The target is a DinB-like domain-containing protein from Chloroflexota.

Target sequence: MDKATLIRRIHEERERLLQALEGLSPEEMTDVPVVGEWTVKDILAHLAVWQGRLITALFQLEQGRRPKDLELSPAEVDALNARIYREQKDRPLERVLADLHGTFQQLLRRLERFSDADLTQPGRFPGLAGPLWELIASETYEHDAEHRVDIERWRAARRGSPGG

Starting nanobody, numbered sequentially rather than by an antibody scheme: EVQLVESGGGLVQPGGSLRLSCAASGFHFRVYYMYWVRQAPGKGLEWVSEIDPLGLTKKYADSVEGRFTISRDNAKNTLYLQMNSLRPEDTAVYYCAKGEFGYYDLESLLESRGQGTLVTVSS

The two are predicted to dock like this:
Amino acid sequence: MDKATLIRRIHEERERLLQALEGLSPEEMTDVPVVGEWTVKDILAHLAVWQGRLITALFQLEQGRRPKDLELSPAEVDALNARIYREQKDRPLERVLADLHGTFQQLLRRLERFSDADLTQPGRFPGLAGPLWELIASETYEHDAEHRVDIERWRAARRGSPGG
Amino acid sequence: EVQLVESGGGLVQPGGSLRLSCAASGFHFRVYYMYWVRQAPGKGLEWVSEIDPLGLTKKYADSVEGRFTISRDNAKNTLYLQMNSLRPEDTAVYYCAKGEFGYYDLESLLESRGQGTLVTVSS
């Protein structure tokens, strides 16, 4: 996947995520569980932290360094997600929104520093199982889409409940 | 290419109201912070207001807070500024601008702003 297509998909899926949030009050975003214990705010904080981790990894790859945590086991991912939840739980919604939007813009700026060859060629970055664009896709628009579906499912269930 | 087209300016008496609009195209409007800035005659560019992509976080310069309201319609790719209780010192060319959170530099974003719309507040 070339850079222009990758950036377009990143934008399009973030637009869909934000569209899924339109019309929610701040209270609906902070006080109501969406999936498990996670509210909308918790989901957005989770996305922002993972984007920050990707930005750091991309910066290190740009410098010719190997990022430490490119590949985590499912158990390691679960532990990290639980830690992010605990650390972010009390962060105000305004700060979580700023983190989400800020990491998105910083990610886009970081991506402009990579060529199409950087993104598409296997073995370009030793320690990656495949081409770099696959890692970026999984951590950006695929991750946004996963949580957009969670939010849409939750909102649909609320519309089906007369008391909600 | 990014295009921003401001409208709604005009001549108004002190205490009056105007609503400015900014039609946006050529970029993913929904995912960007949007800004109103103004330039009074013989003055530098002044930040007026900011709105986040969801329209949930709105900020204002002290000089306009309580009188001006920023809003956006993401379905129409349009930014608005409702200006109430206008004063002679609000006289300026008003511009909308696309920006990044935390890194807004009015000078670095001048090439993305529109042509502006003139607001004149005078008796």

All structures and binding outcomes described here are computer predictions, not measurements.

## Variant 1: L54N

L54N, compared with the starting sequence, is predicted to reduce affinity for the target sharply. Leu54, in the binder's CDR2, rests against Leu18 and Leu21 of a target helix, and with asparagine there the model finds no reliable binding arrangement. Asparagine is similar in size but polar, which suggests that this patch needs a hydrophobic partner. The starting design remains the parent sequence, the best so far and the basis of the next variant.

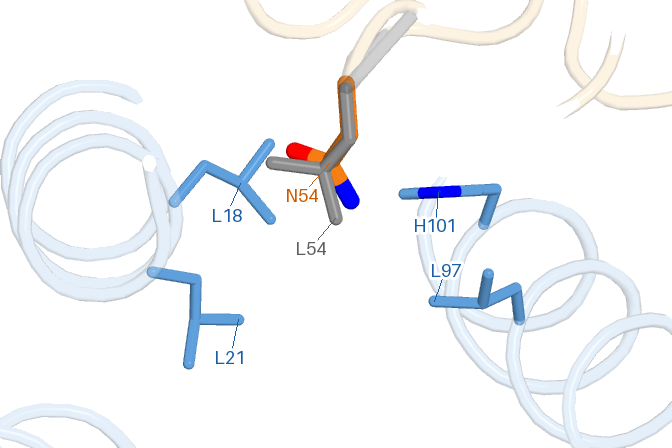
L54N laid onto the parent's pose, with the old side chain gray, the new one orange, and target Leu18, Leu21, Leu97 and His101 blue. Here and below, any dashes link polar atoms that lie close in one sampled model; the text counts only contacts that most of the models share.

## Variant 2: Y32F

The Y32F variant roughly matches the parent sequence in predicted binding. Either ring at this CDR1 position lies against target Gln105, so the tyrosine hydroxyl appears to add little. Binder Val31 loses its contact with target Glu15 at no evident cost. The mutation is not kept.

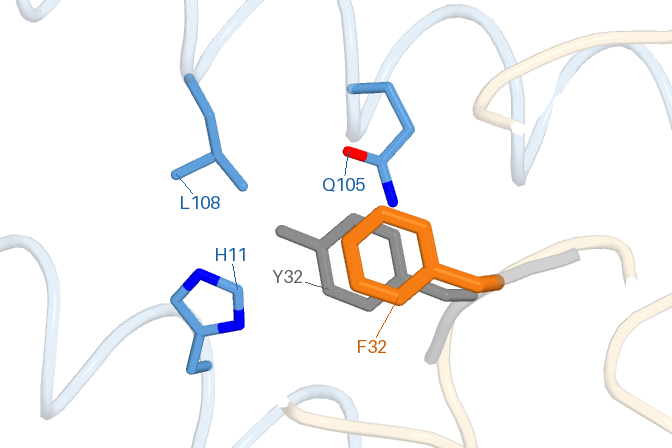
Y32F beside target His11, Gln105 and Leu108.

## Variant 3: V31W

With V31W in place, the binder is expected to hold the target far more loosely. Val31 of CDR1 sits among target Arg14, Glu15, Leu18 and Phe104, and its backbone forms a hydrogen bond with target Gln105. Tryptophan yields no credible complex, probably because its double ring is too large for that space. Valine stays.

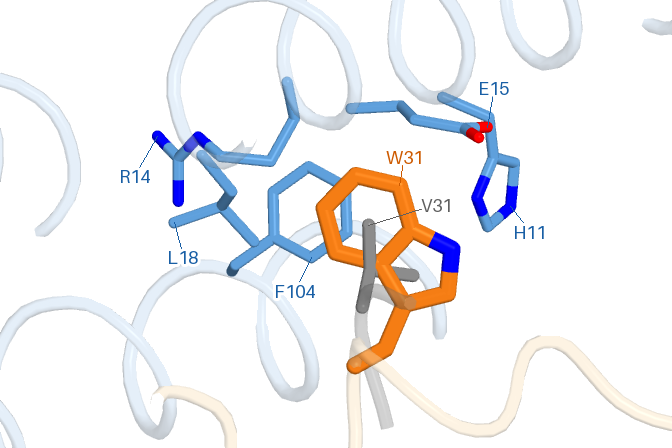
V31W among target His11, Arg14, Glu15, Leu18 and Phe104.

## Variant 4: Y32N+P53T+L54F+E100H

Predicted binding, given Y32N+P53T+L54F+E100H, drops steeply. In the parent sequence, Tyr32 touches target Gln105, Pro53 meets target His101, Leu54 covers the target's leucine pair, and Glu100 of CDR3 forms a salt bridge with target Arg109. The variant cannot be placed with confidence and is discarded. With so many contacts disturbed together, no single mutation can be blamed.

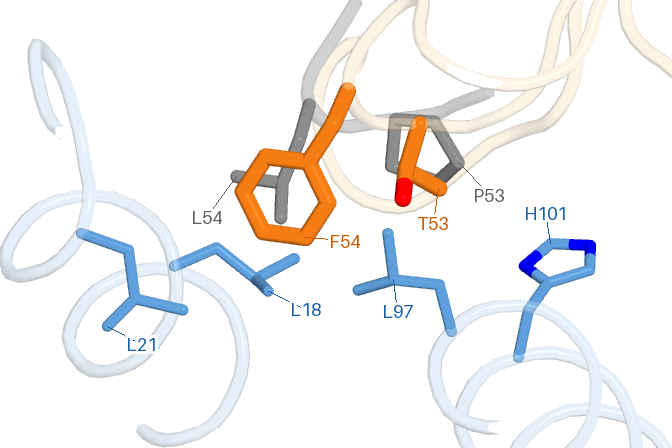
L54F and P53T near target Leu18, Leu21, Leu97 and His101.

## Variant 5: Y103G

Y103G, compared with the parent sequence, is predicted to enhance affinity. Neither tyrosine nor glycine at this CDR3 position makes a steady contact with the target, and binder Val31 and Tyr32 actually lose contacts with target Glu15 and Gln105, respectively. The contacts therefore do not explain the gain, although glycine may let the loop settle more comfortably. Y103G is carried forward.

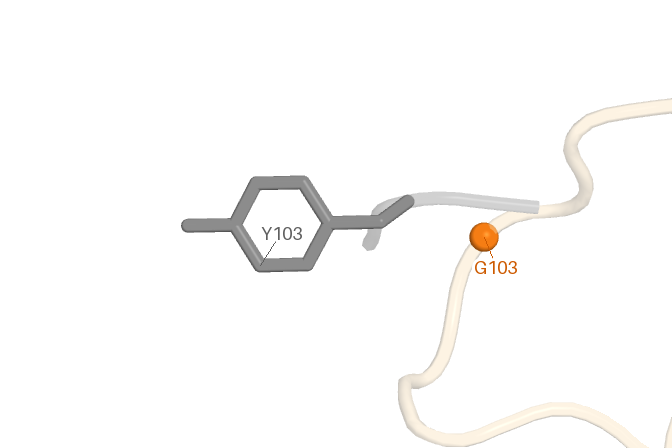
Y103G, with the old binder laid onto the new pose and no target residue close enough to draw.

## Variant 6: H28Y+K58T+F101G

The set H28Y+K58T+F101G performs about as well as the parent sequence in the prediction. In CDR1, Tyr28 touches target His11 and Glu12 but lacks the histidine's hydrogen bond to target Glu15. Gly101 gives up the phenylalanine's contacts with target Gly102, Gln105 and Gln106, while binder position 58 has no steady partner either way.

Elsewhere, binder Val31 and Tyr32 regain contacts, and binder Lys59 loses its salt bridge to target Glu94. Gains and losses may cancel, and the set is not kept.

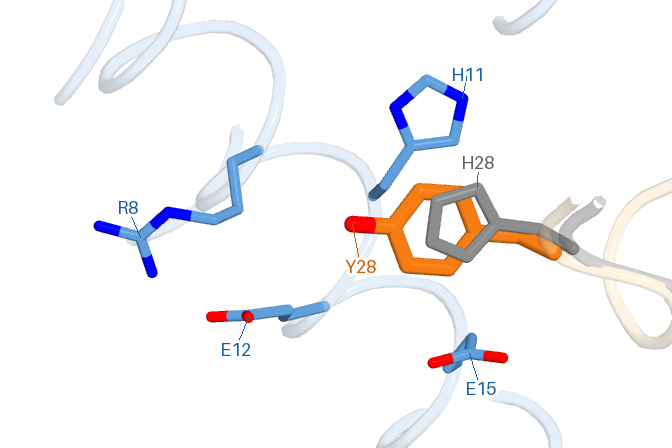
H28Y near target Arg8, His11, Glu12 and Glu15.

## Variant 7: V31I

Once V31I is introduced, the modelled binder binds far more loosely. Ile31 reaches target Arg14, Glu15 and Leu18 as well as Phe104, and binder Arg30 gains a salt bridge to target Glu15. However, the backbone hydrogen bond to target Gln105 disappears, as do the contacts of binder Leu56 with target Leu97 and binder Glu100 with target Gln105.

These exchanges do not clearly account for so large a loss. Isoleucine's particular shape may fit poorly even though it touches more of the target. The parent sequence stands.

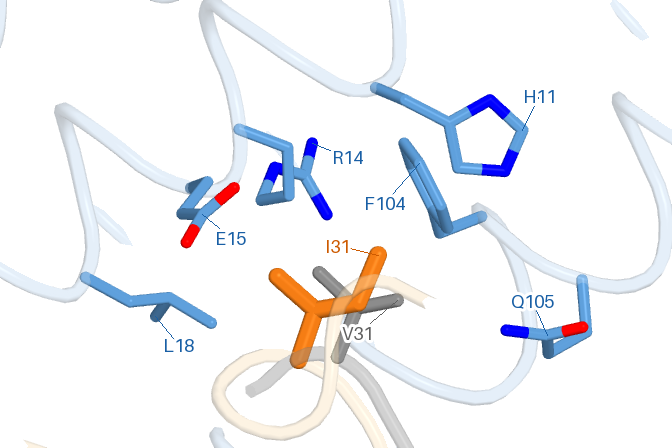
V31I among target Arg14, Glu15, Leu18, Phe104 and Gln105.

## Variant 8: H28F+R30G+E100M

With H28F+R30G+E100M, computed binding falls sharply. Each mutation removes a polar link: His28 hydrogen-bonds to target Glu15, Arg30 pairs with target Glu22, and Glu100 pairs with target Arg109. None of the replacements can supply such side-chain interactions, a plausible reason why no dependable complex emerges. The variant is dropped.

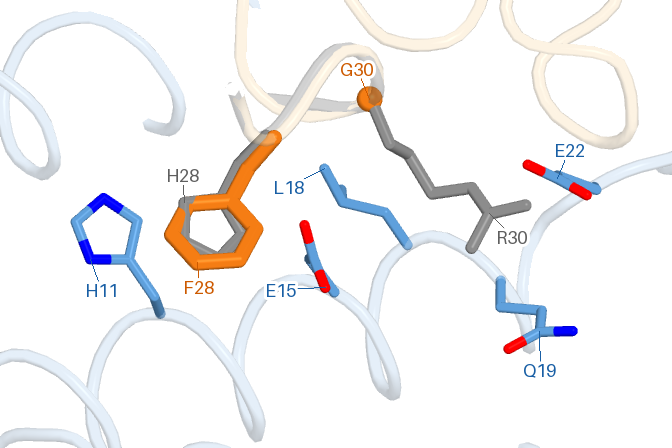
H28F and R30G laid onto the parent's pose near target His11, Glu15, Gln19 and Glu22.

## Variant 9: R30Y+L54S+K59N+F101S

R30Y+L54S+K59N+F101S is predicted to reduce affinity greatly relative to the parent sequence. It removes the binder's positive charges opposite target Glu22 and Glu94 and puts small, polar serines in place of hydrophobic Leu54 and Phe101. The model settles on no binding mode, and the set is rejected. By analogy with L54N, L54S might be enough to cause this, but it is not tested alone.

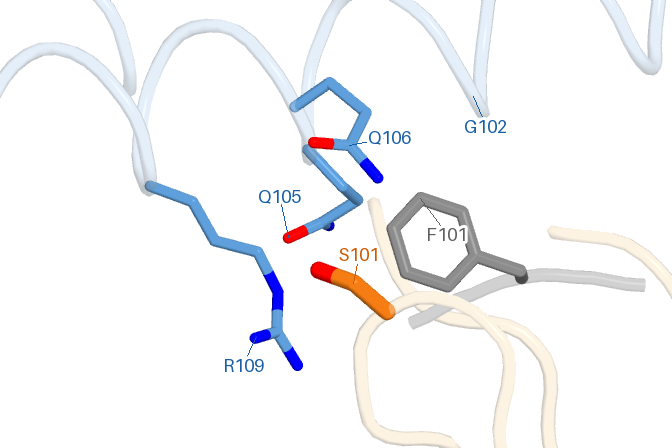
F101S laid onto the parent's pose beside target Gly102, Gln105, Gln106 and Arg109.

## Variant 10: R30Q+Y33F+D52E+L56M

The combination R30Q+Y33F+D52E+L56M falls far short of the parent sequence in predicted binding. Locally the changes look mild. Gln30 hydrogen-bonds to target Glu22 in place of a salt bridge, Phe33 still meets target His101, Glu52 adds a hydrogen bond to that histidine, and Met56 retains target Met29 and Leu97 while losing Pro26.

Farther away, binder Lys59 loses its salt bridge, and binder Val31 and Glu100 lose their contacts with target Gln105. Conservative mutations may thus add up to a shifted, less complementary interface. None is retained.

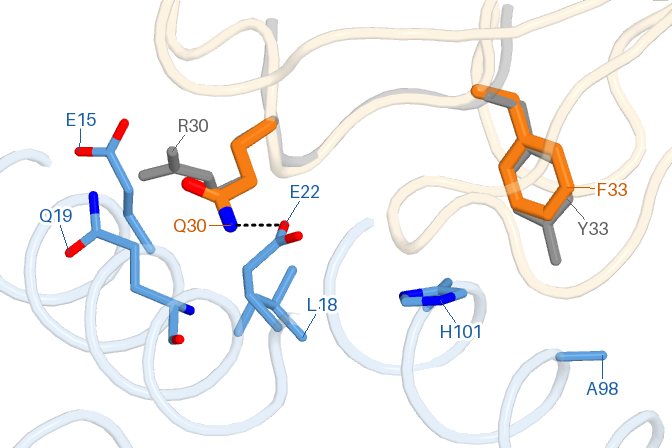
R30Q and Y33F with target Leu18, Glu22, Ala98 and His101.

## Variant 11: H28Q+V31W+F101Q

Carrying H28Q+V31W+F101Q, the binder is expected to bind much more weakly. The parent's His28 meets target His11 and Glu15, its Val31 meets target Phe104, and its Phe101 lies around target Gln105. The variant has no trustworthy bound structure and is set aside. The bulky tryptophan is the likeliest cause, since V31W alone has the same effect in variant 3.

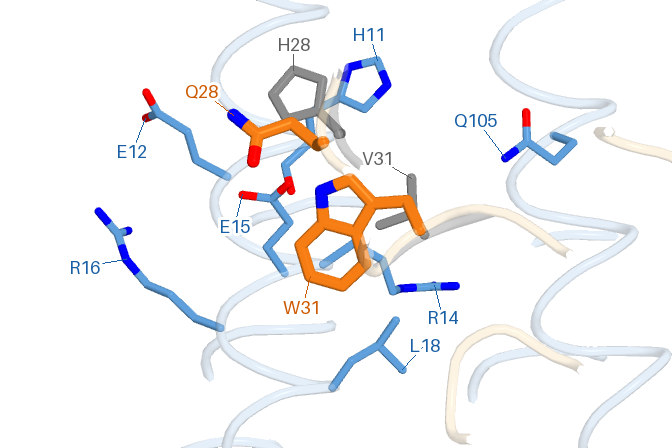
V31W and H28Q laid onto the parent's pose near target His11, Arg14, Glu15, Leu18 and Gln105.

## Variant 12: H28F+D52S+L54F+E100V

Modelled binding, given H28F+D52S+L54F+E100V, drops far below that of the parent sequence. Binder Asp52 only grazes target Leu97 and His101, but the other mutations remove the hydrogen bond to target Glu15, enlarge the side chain facing target Leu18 and Leu21, and delete the charge opposite target Arg109. As in variant 4, which also combines L54F with the loss of Glu100, no convincing complex forms. The parent is unchanged.

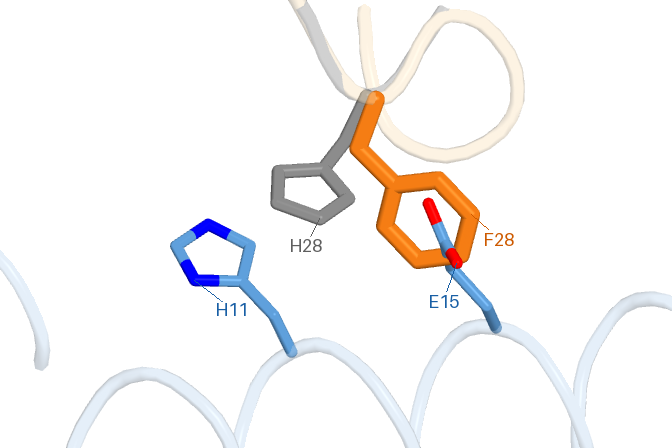
H28F laid onto the parent's pose beside target His11 and Glu15.

## Variant 13: V31L+L56I+T57H

V31L+L56I+T57H, compared with the parent sequence, is predicted to enhance affinity. Leu31 nestles among target Arg14, Glu15, Leu18 and Phe104, without the backbone hydrogen bond to Gln105. In CDR2, Ile56 keeps only target Leu97, while the larger His57 reaches target Leu93 as well as Glu94. Binder Arg30 adds a salt bridge to target Glu15, Tyr32 returns to target Gln105, and Leu54 extends to target Leu97.

Leu31 touches the same residues as Ile31 in variant 7, so the opposite outcome may reflect either where the side chain branches or the accompanying CDR2 mutations. All three mutations enter the parent sequence.

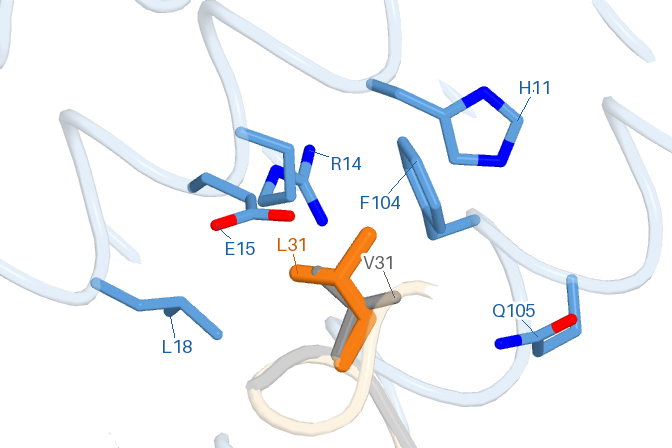
V31L among target Arg14, Glu15, Leu18, Phe104 and Gln105.

## Variant 14: H28P+L31V+H57T+F101G

The set H28P+L31V+H57T+F101G underperforms the parent sequence in the prediction. Pro28 keeps target His11 but loses Glu15, and Gly101 makes no lasting contact. The reversions give up Leu31's packing against target Arg14, Glu15 and Leu18 and His57's against target Leu93, although the backbone bond to target Gln105 returns.

The newly gained contacts of binder Arg30 and Leu54 also vanish despite Ile56 remaining, which hints that they depend on position 31 or 57. The set is not kept.

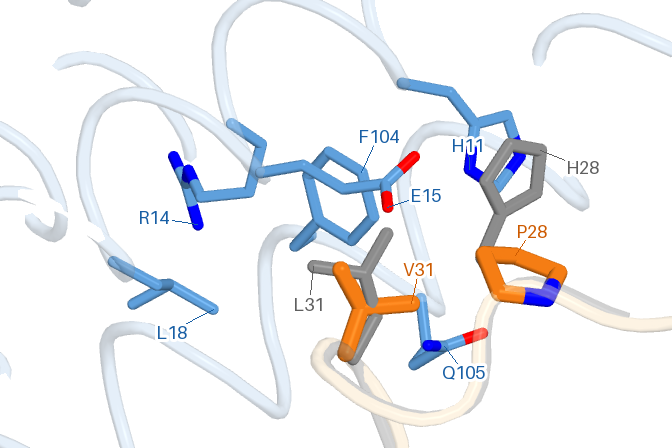
L31V and H28P near target His11, Arg14, Glu15, Leu18 and Phe104.

## Variant 15: R30Y+L31I+I56E

Once R30Y+L31I+I56E is introduced, the binder is predicted to bind far more loosely. Tyr30 cannot reproduce the arginine's salt bridges to target Glu15 and Glu22, Ile31 is already unfavorable in variant 7, and Glu56 brings a charge to a position facing hydrophobic target Leu97. Any of these could explain why the model cannot place the binder reliably. The variant is discarded.

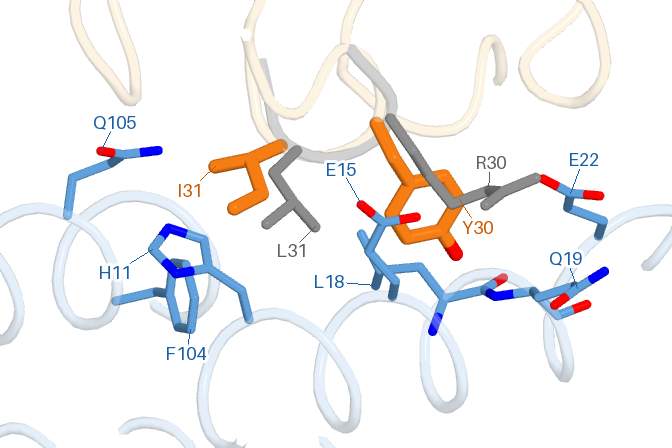
R30Y and L31I laid onto the parent's pose near target Glu15, Leu18, Glu22 and Phe104.

## Variant 16: L31V+H57S+F101G+G103Y

With L31V+H57S+F101G+G103Y, computed binding drops. Val31 keeps target Glu15 and Phe104 but not Arg14 or Leu18, Ser57 hardly reaches target Glu94, and Gly101 loses target Gly102 and Gln105. Binder Leu54 and Lys59 also part from target Leu97 and Glu94, respectively. Smaller side chains probably leave the interface less well filled, and restoring Tyr103 undoes an earlier gain, though it still has no steady target contact. The parent sequence stays.

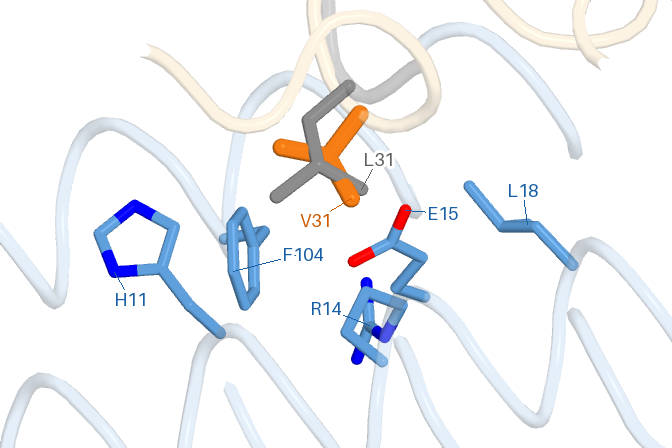
L31V among target His11, Arg14, Glu15, Leu18 and Phe104.

## Variant 17: R30E+Y33Q+P53H+I56L

R30E+Y33Q+P53H+I56L, set against the parent sequence, is predicted to reduce affinity severely. Glu30 puts a negative charge opposite target Glu15 and Glu22, where repulsion is likely, and the binder rings that meet target His101, Tyr33 and Pro53, are both replaced. I56L merely restores a residue tolerated earlier beside target Leu97. No well-defined complex results, and the mutations are dropped.

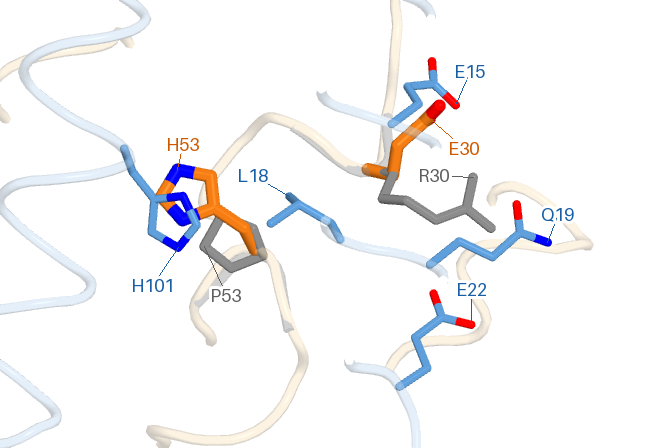
R30E and P53H laid onto the parent's pose near target Glu15, Glu22 and His101.

## Variant 18: H28Y+K58I+G102P+L110E

The set H28Y+K58I+G102P+L110E outperforms the parent sequence in predicted binding. Tyr28 lies against target His11 and Glu15 without the histidine's hydrogen bond. In CDR3, Pro102 gains a contact with target Ala98 and may also stiffen the loop. Binder positions 58 and 110 make no steady target contact before or after, so any contribution from them is presumably indirect. The gain cannot be assigned to one mutation, and all four are kept.

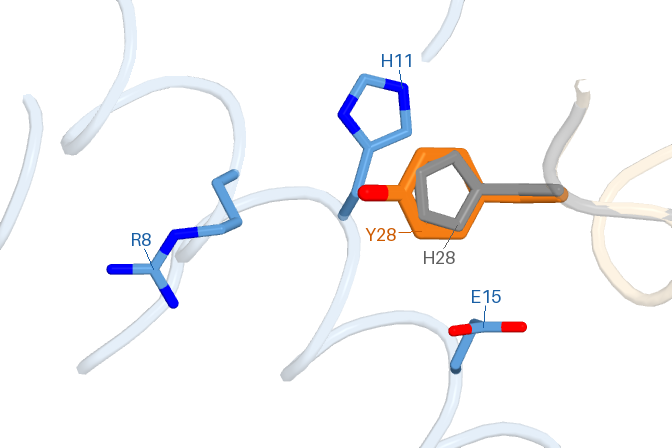
H28Y beside target Arg8, His11 and Glu15.

## What the target wants from a binder

Variant 18 is the best design overall and is predicted to bind far better than the starting nanobody. It carries H28Y+V31L+L56I+T57H+K58I+G102P+Y103G+L110E, and its interface is modelled with confidence.

Final sequence: EVQLVESGGGLVQPGGSLRLSCAASGFYFRLYYMYWVRQAPGKGLEWVSEIDPLGIHIKYADSVEGRFTISRDNAKNTLYLQMNSLRPEDTAVYYCAKGEFPGYDLESLEESRGQGTLVTVSS

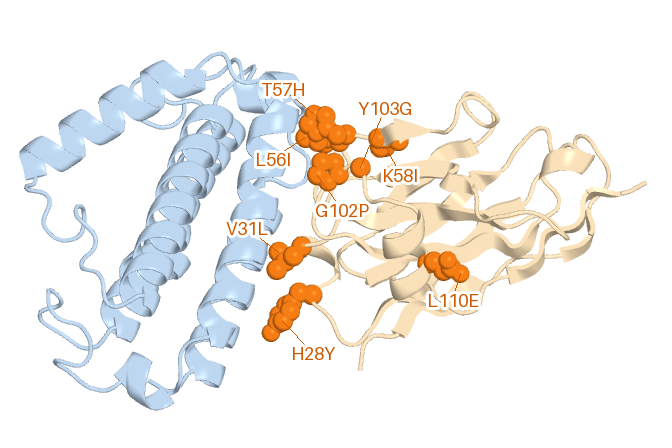
The final complex, with the target pale blue, the binder pale orange and side chains that differ from the start as orange spheres.

In CDR1, the predictions favor arginine at position 30 to pair with target Glu15 and Glu22, and leucine at 31 to fill the space by target Leu18 and Phe104, although leucine's advantage is seen only alongside other mutations. Histidine or tyrosine serves at 28 against target His11, and tyrosine or phenylalanine at 32 against target Gln105. Binder Tyr33, with Pro53 of CDR2, supplies ring packing against target His101.

In CDR2, they favor leucine at 54 against target Leu18, Leu21 and Leu97, a hydrophobic residue at 56, histidine at 57 by target Leu93, and lysine at 59 opposite target Glu94. The binder's framework Asn74 adds a hydrogen bond to target Glu22. In CDR3, the favored arrangement has Glu100 paired with target Arg109, Pro102 against target Ala98, and glycine at 103, which helps without any steady contact.

The clearest things to avoid, each tested alone, are polar asparagine at binder position 54 and tryptophan or isoleucine at 31. Every variant that replaces binder Arg30, Tyr33, Pro53 or Glu100 is also predicted to bind far worse. Those mutations always come with others, so their individual costs are uncertain, but the predictions favor leaving these residues in place.